Student: The target is the 2'-5' RNA ligase from an Acidobacteriota bacterium: MGWGQTFTCPDGVERINLFAAVVYIPDPLAKFLDDLRKEMVLGCVVRAHVTVLPPRPLHVAPEAAVSAARSIAEDFAPFEIEAGEVEIFRATDVIYIGIKKGVDHLREMYRALNRGPLAFQEPFAYHPHITLAQGLVPEQVEKLYRLARDQWEAFPHAKRLFADRVHFVQSTNACTWLDIAEFSLRGVPVP

The starting minibinder is: SEKEEYKRFIKAMVPYLKQIAKYMNNEKAKEYQEVIDLAEKVLENGDEEELKRALRLMVRLLPQP

Modelled complex:
């Protein structure tokens, strides 16, 4: 992930053993969020998303992890995510947009994915959100929070998306993430 | 308290960052180790501001998609 610095991809960019699963946000919301993130954090190159499975190393070959993740994801039904308000994670000063609807579905997917070949003990409890900025110095936080809140209030389109697929992604040593697989959510909706 | 909450987060993140550092190139691994060393020092004897600063540095290292 880009996080507030100008990134270059130098010669010798390598994949590292860190993988995650995300739901990408579609346009027009994606364009707005990508632009906002770039304004808040210089050099941000990562697509706006909701993380379903936070970054973890694998203890199996990536192909086995992909196969397991696909099988699990395909059992889930597509669902709506509605974005909430701009908030701050006070312990870490991460500025994010909360999730108003879809939280329980995201938590269920997280728990199902965080097993077997993908199992990992997280440093934090899973809290679904859309990250806007992290790694900020104290002097930036209030100003960037107000910027984000004001722009979010002014956003003229629906603040929701239909999640129908999950992307499995791998980190590089150049602070970028590669899409290595995508899985359709093909489950039957619960009555 | 806020001080105890920062300590809890730092304690949780130290082993995670140590594990990730193994997969970084030499330059980046050094950066991880410097922050880990700071974190362990402030856990032992840091005040609230020092603990929060260390936590912010640790979060900046997180590889986020």

Tutor: Every structure and effect on binding here is computed from a model of the interface, and none is measured.

Student: How does Q19N+R60L+P63D alter the way the binder recognises the target?

Tutor: Predicted recognition improves. Binder N19 and L60 keep their predecessors' contacts with target F120 and G135, while position 63, in the tail, trades target L18 and W177 for Q134. These contacts don't clearly explain the gain. All three substitutions enter the reference, the best design so far.

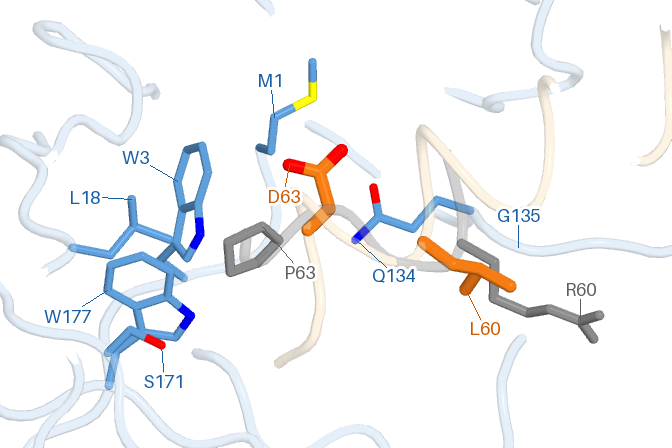
P63D and R60L near target L18, Q134, G135 and W177, with old side chains gray, new ones orange and target residues blue. Only one of the repeated predictions is pictured each time, with dashes for its possible hydrogen bonds; the discussion ignores those that don't recur across predictions.

Student: Judge the Y6F+F9T+Y16F+K28D candidate: does binding drop?

Tutor: No, it is predicted to hold steady, so the reference stays. In the first helix, F16 loses tyrosine's hydrogen bond to the target's P55 backbone but lies along target residues F120 to P123. The ring may matter more than the hydroxyl.

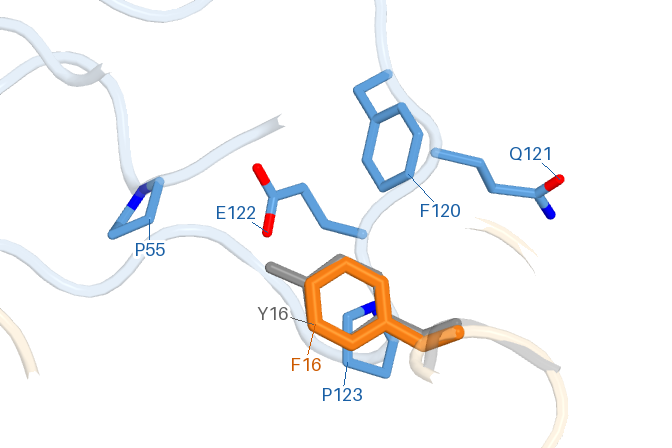
Y16F with target P55 and F120 to P123.

Student: What does N19S+K28A+L55M do to the strength of the complex?

Tutor: It weakens it greatly in the model. Binder M55, in the third helix, keeps target A91 but loses T92, and A28 only grazes target I16. These losses seem small for such a fall.

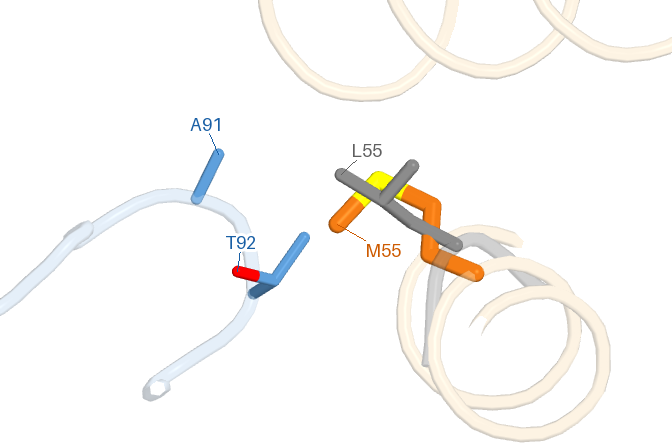
L55M with target A91 and T92.

Student: How does Y32H+L55V+D63E alter recognition?

Tutor: Predicted recognition worsens. Binder E63 gains a hydrogen bond to target S171 and contacts with L18 and W177, but the shorter V55 loses target A91. Leucine may be better shaped to span A91 and T92.

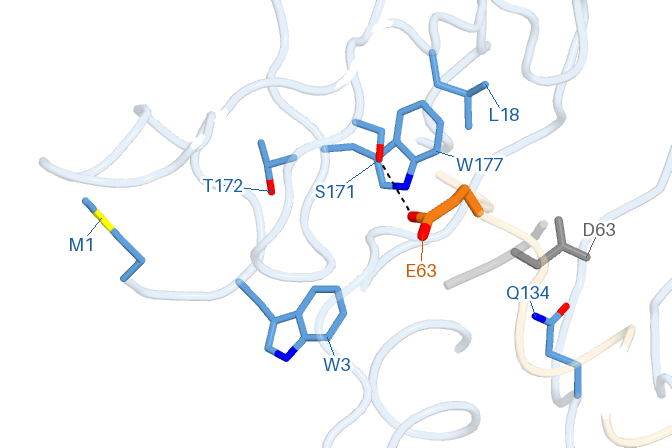
D63E near target L18, Q134, S171 and W177.

Student: Does binding drop with Y16G+I20M+Y23W+K28A?

Tutor: Yes, predicted binding drops sharply, and the binder shifts. Its W23 keeps tyrosine's contacts, but G16 has no side chain to cover target F120 and P123, and A28 leaves target I16. Losing the ring at 16 is a plausible cause.

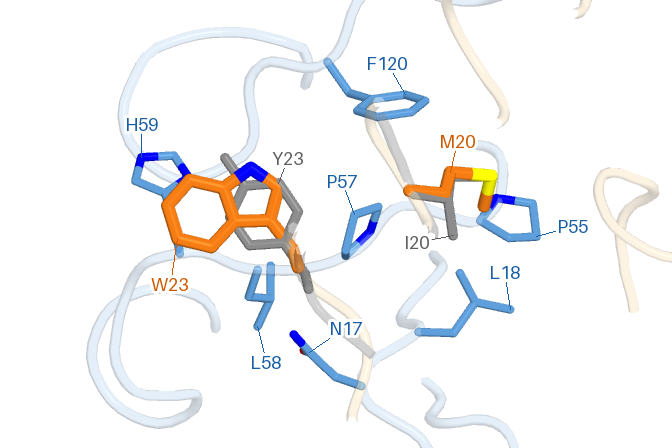
Y23W and I20M near target N17, P55, P57, H59 and F120.

Student: What does Y6W+M13G+L62R+P65S do to the complex?

Tutor: It is predicted to weaken it. Binder G13 gives up target F124, and the terminal S65 loses proline's light contacts. Glycine removes nonpolar surface and may also loosen the first helix.

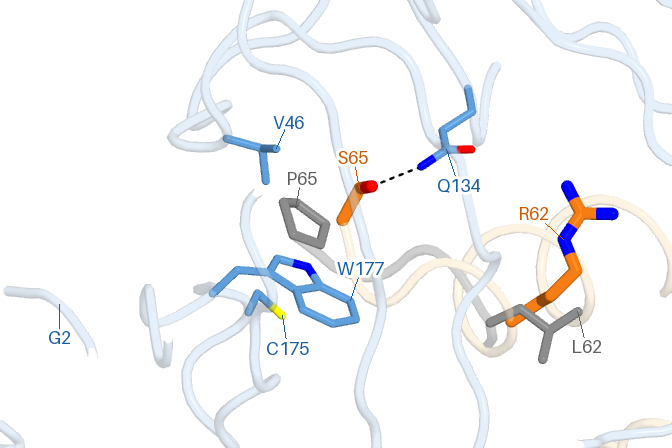
P65S and L62R near target V46, C175 and W177.

Student: How does Y23S+N25Q+Q64H change recognition?

Tutor: Modelled recognition worsens. Binder S23 keeps target P57 but loses H59 and the backbone hydrogen bond to N17. Binder H64 reaches target H49 while losing a backbone bond to W177. Serine may be too small to replace a ring.

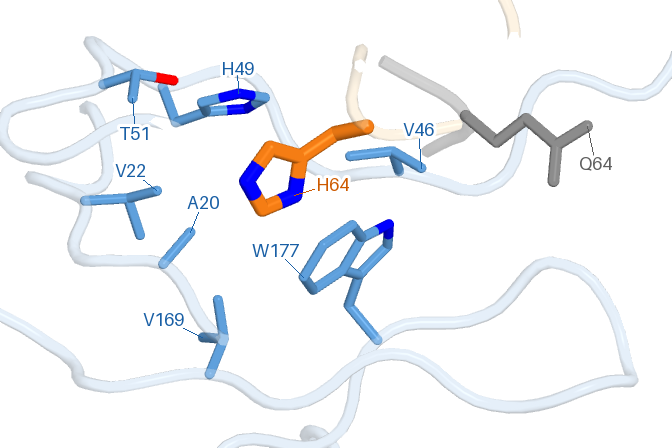
Q64H near target H49 and W177, with the old binder laid onto the new pose.

Student: Judge E5Y+Y32R+R56K: does binding drop?

Tutor: Yes, it is expected to drop. Binder K56 gains a salt bridge to target D93 and a hydrogen bond to the L136 backbone. However, the binder moves, and its N19 and I20 leave target F120, which may outweigh those gains.

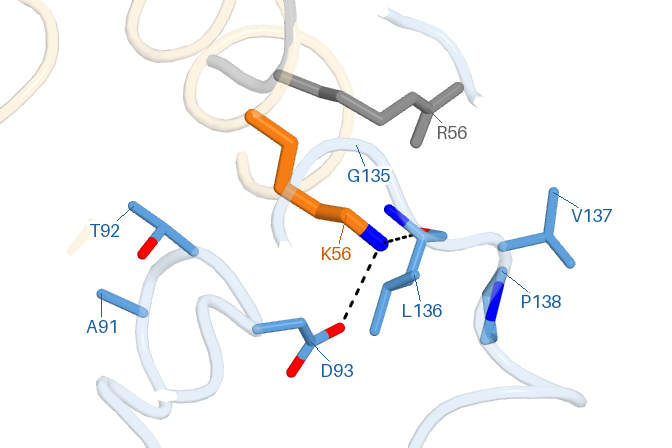
R56K near target T92, D93, G135 and L136.

Student: What does M24T+K28Q+P65D do to the strength of the complex?

Tutor: It weakens it markedly in the prediction. Binder T24 loses target N17 and only brushes I16. Binder D65 forms hydrogen bonds with target H49, H129 and T131, but these may not repay the cost of stripping water from a charged group.

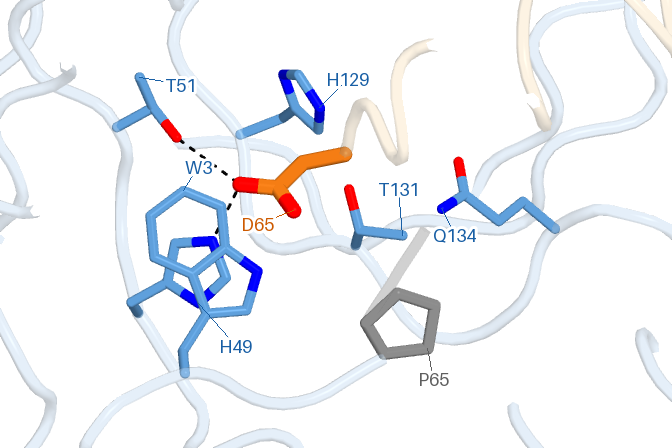
P65D near target H49, H129 and T131, with the old binder laid onto the new pose.

Student: How does Y23I+L55K+L62F+P65I alter recognition?

Tutor: Computed recognition worsens. Binder I65 reaches target P55, but I23 loses target H59 and the hydrogen bond to N17. Binder K55 bonds to the target's A91 backbone while giving up T92. Either set of losses could contribute.

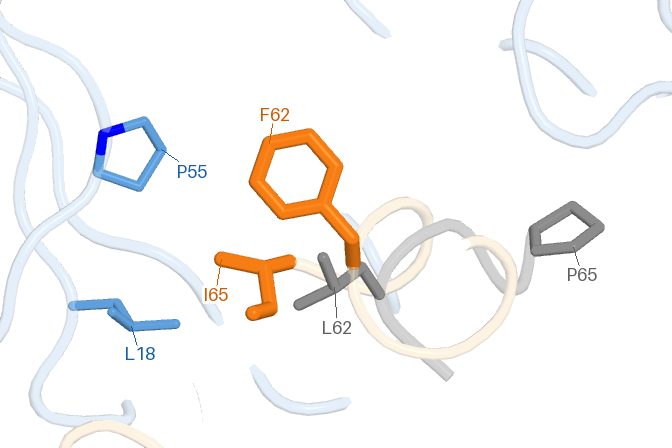
P65I and L62F near target L18 and P55, with the old binder laid onto the new pose.

Student: Does binding drop with F9M+M24S+D63N?

Tutor: No, it holds steady in the model, and the reference stays. Binder M9 keeps target A91 and F124. Binder S24 loses target I16 and N17, perhaps offset by new hydrogen bonds from N63 to target C175 and W177.

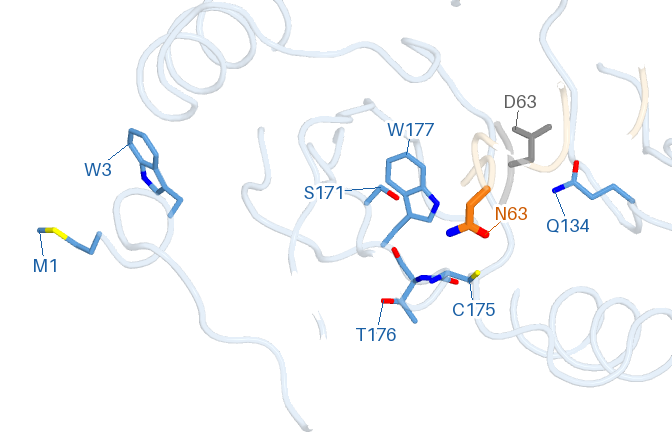
D63N near target Q134, C175 and W177.

Student: What does Y16E+K28R+L62F do to the complex?

Tutor: It is predicted to weaken it greatly, with the binder repositioned. Its E16 keeps target F120 but loses P55 and P123, and R28 leaves target I16. A carboxylate probably suits a patch of phenylalanine and prolines poorly.

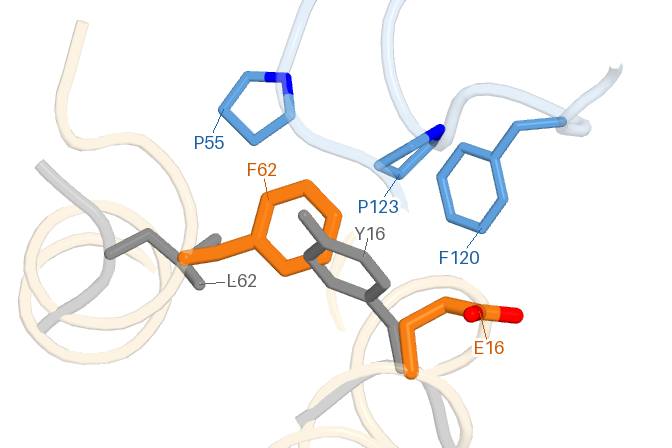
Y16E and L62F near target P55, F120 and P123, with the old binder laid onto the new pose.

Student: How does E5L+Y16W+Y23V+V59A alter recognition?

Tutor: Predicted recognition worsens sharply. Binder W16 keeps target F120 and P123 but loses the bond to P55, V23 loses target H59, and A59 still meets target T92. The contacts don't account for so large a decline.

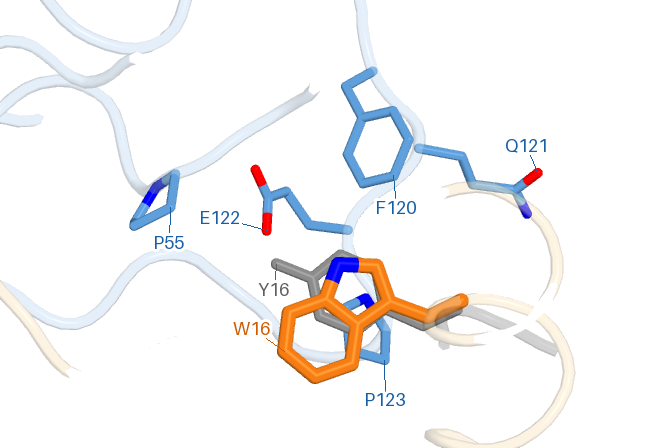
Y16W with target P55 and F120 to P123.

Student: Judge Y16H+Y23W+P65L: does binding drop?

Tutor: No, predicted binding climbs, and this becomes the reference. Binder H16 keeps a ring against target F120 and P123, and W23 preserves the contacts with target N17, P57 and H59. Where proline made only glancing contacts, L65 nestles against target H49, P55 and W177. That nonpolar packing may help, though no candidate isolates it.

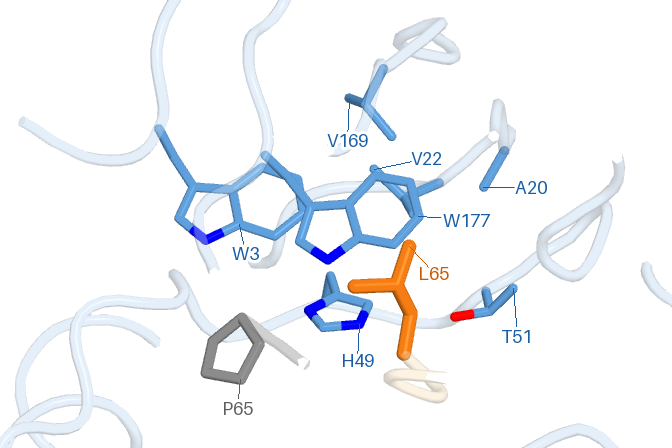
P65L near target V22, H49, T51 and W177, with the old binder laid onto the new pose.

Student: What does N19D+K28R+R56K+V59I do to the strength of the complex?

Tutor: It weakens it greatly in the model. Binder K56 pairs with target D93 and I59 adds target F124, but the binder shifts. Its D19 scarcely reaches target F120, R28 leaves target I16, and M24 loses target N17 and L18. The gains may come at the expense of the overall fit.

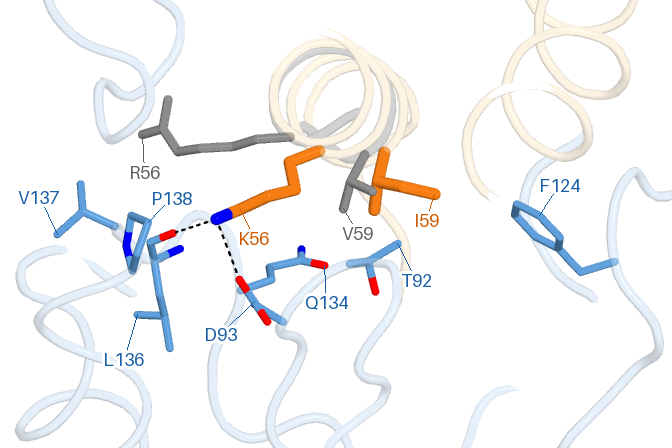
R56K and V59I near target T92, D93, F124 and L136.

Student: How does N19F+L55I+L65T alter recognition?

Tutor: Predicted recognition worsens greatly, again with a shift. Binder F19 moves from target F120 to P57 and H59, and I55 only skims target A91 and T92. The smaller, more polar T65 exchanges leucine's three partners for target V46, plausibly a costly trade.

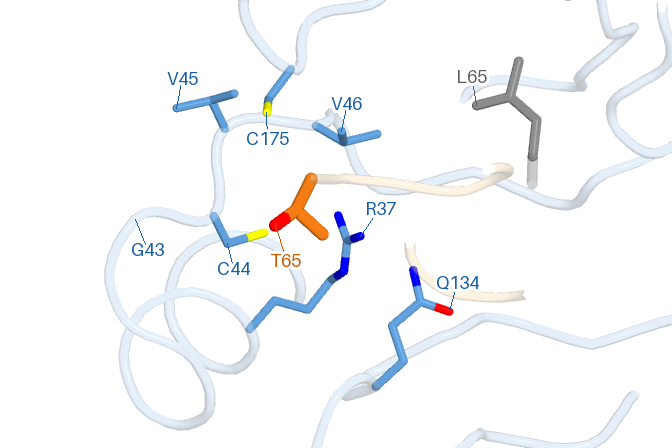
L65T near target V46, with the old binder laid onto the new pose.

Student: Does binding drop with F9M+N25D+R56K+L62A?

Tutor: No, it is predicted to climb, and all four enter the reference. Binder M9 keeps target A91 and F124, while D25 and A62 make little or no contact. Binder K56 gives up arginine's bond to target G135 and keeps the one to L136, adding contact with T92 and a salt bridge to D93. R56K also appears in two poorer candidates where the binder moves, so any benefit seems to depend on the accompanying substitutions.

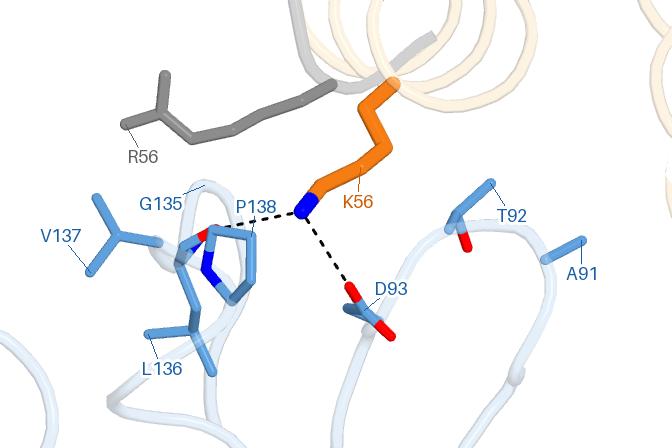
R56K near target T92, D93, G135 and L136.

Student: What does E31Y+K56E+L57S do to the complex?

Tutor: It weakens the predicted complex severely, leaving no reliable placement from which to read contacts. Binder E56 would put a negative charge beside target D93, and S57 might destabilise the binder's fold, but both are inferences.

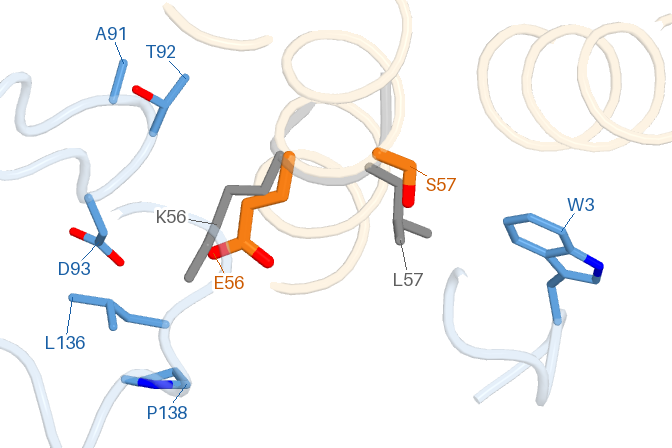
K56E and L57S near target T92, D93 and L136, with the variant laid onto the earlier design's pose.

Student: Which design is best overall?

Tutor: The one combining Q19N+R60L+P63D, Y16H+Y23W+P65L and F9M+N25D+R56K+L62A. It has a confidently modelled interface and is predicted to bind far better than the start.

Its sequence is: SEKEEYKRMIKAMVPHLKNIAKWMDNEKAKEYQEVIDLAEKVLENGDEEELKRALKLMVLLADQL

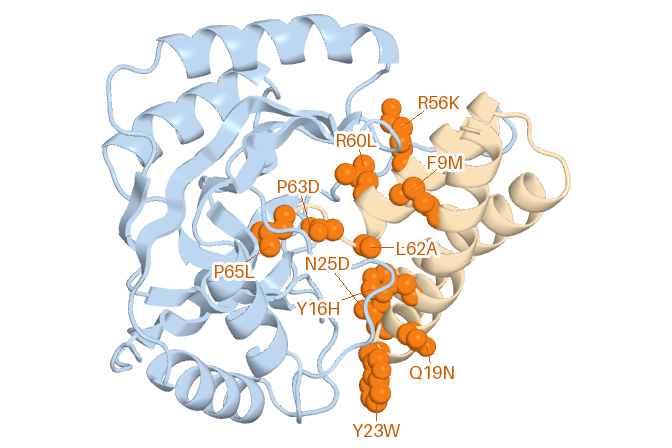
The final complex, with the target pale blue, the binder pale orange and side chains that differ from the start as orange spheres.

Student: What does this target want from a binder?

Tutor: The predictions favor a first helix with nonpolar side chains at 9 and 13 against target F124, and a modest ring at 16, supported by N19 and I20, against target F120. They favor a large aromatic at 23 over target P57 and H59. In the third helix, they favor leucine at 55 on target A91 and T92, valine at 59 on T92, and lysines at 52 and 56 beside target D93. At the tail, they favor leucine at 65 among target V22, H49, T51, P55 and W177.

They disfavor candidates with glycine at 13, glycine, glutamate or tryptophan at 16, a nonaromatic residue at 23, a replacement for L55, an acid at 56 or a polar residue at 65, although each comes with other substitutions. New hydrogen bonds and salt bridges seem to offer little when the binder slips from its nonpolar contacts.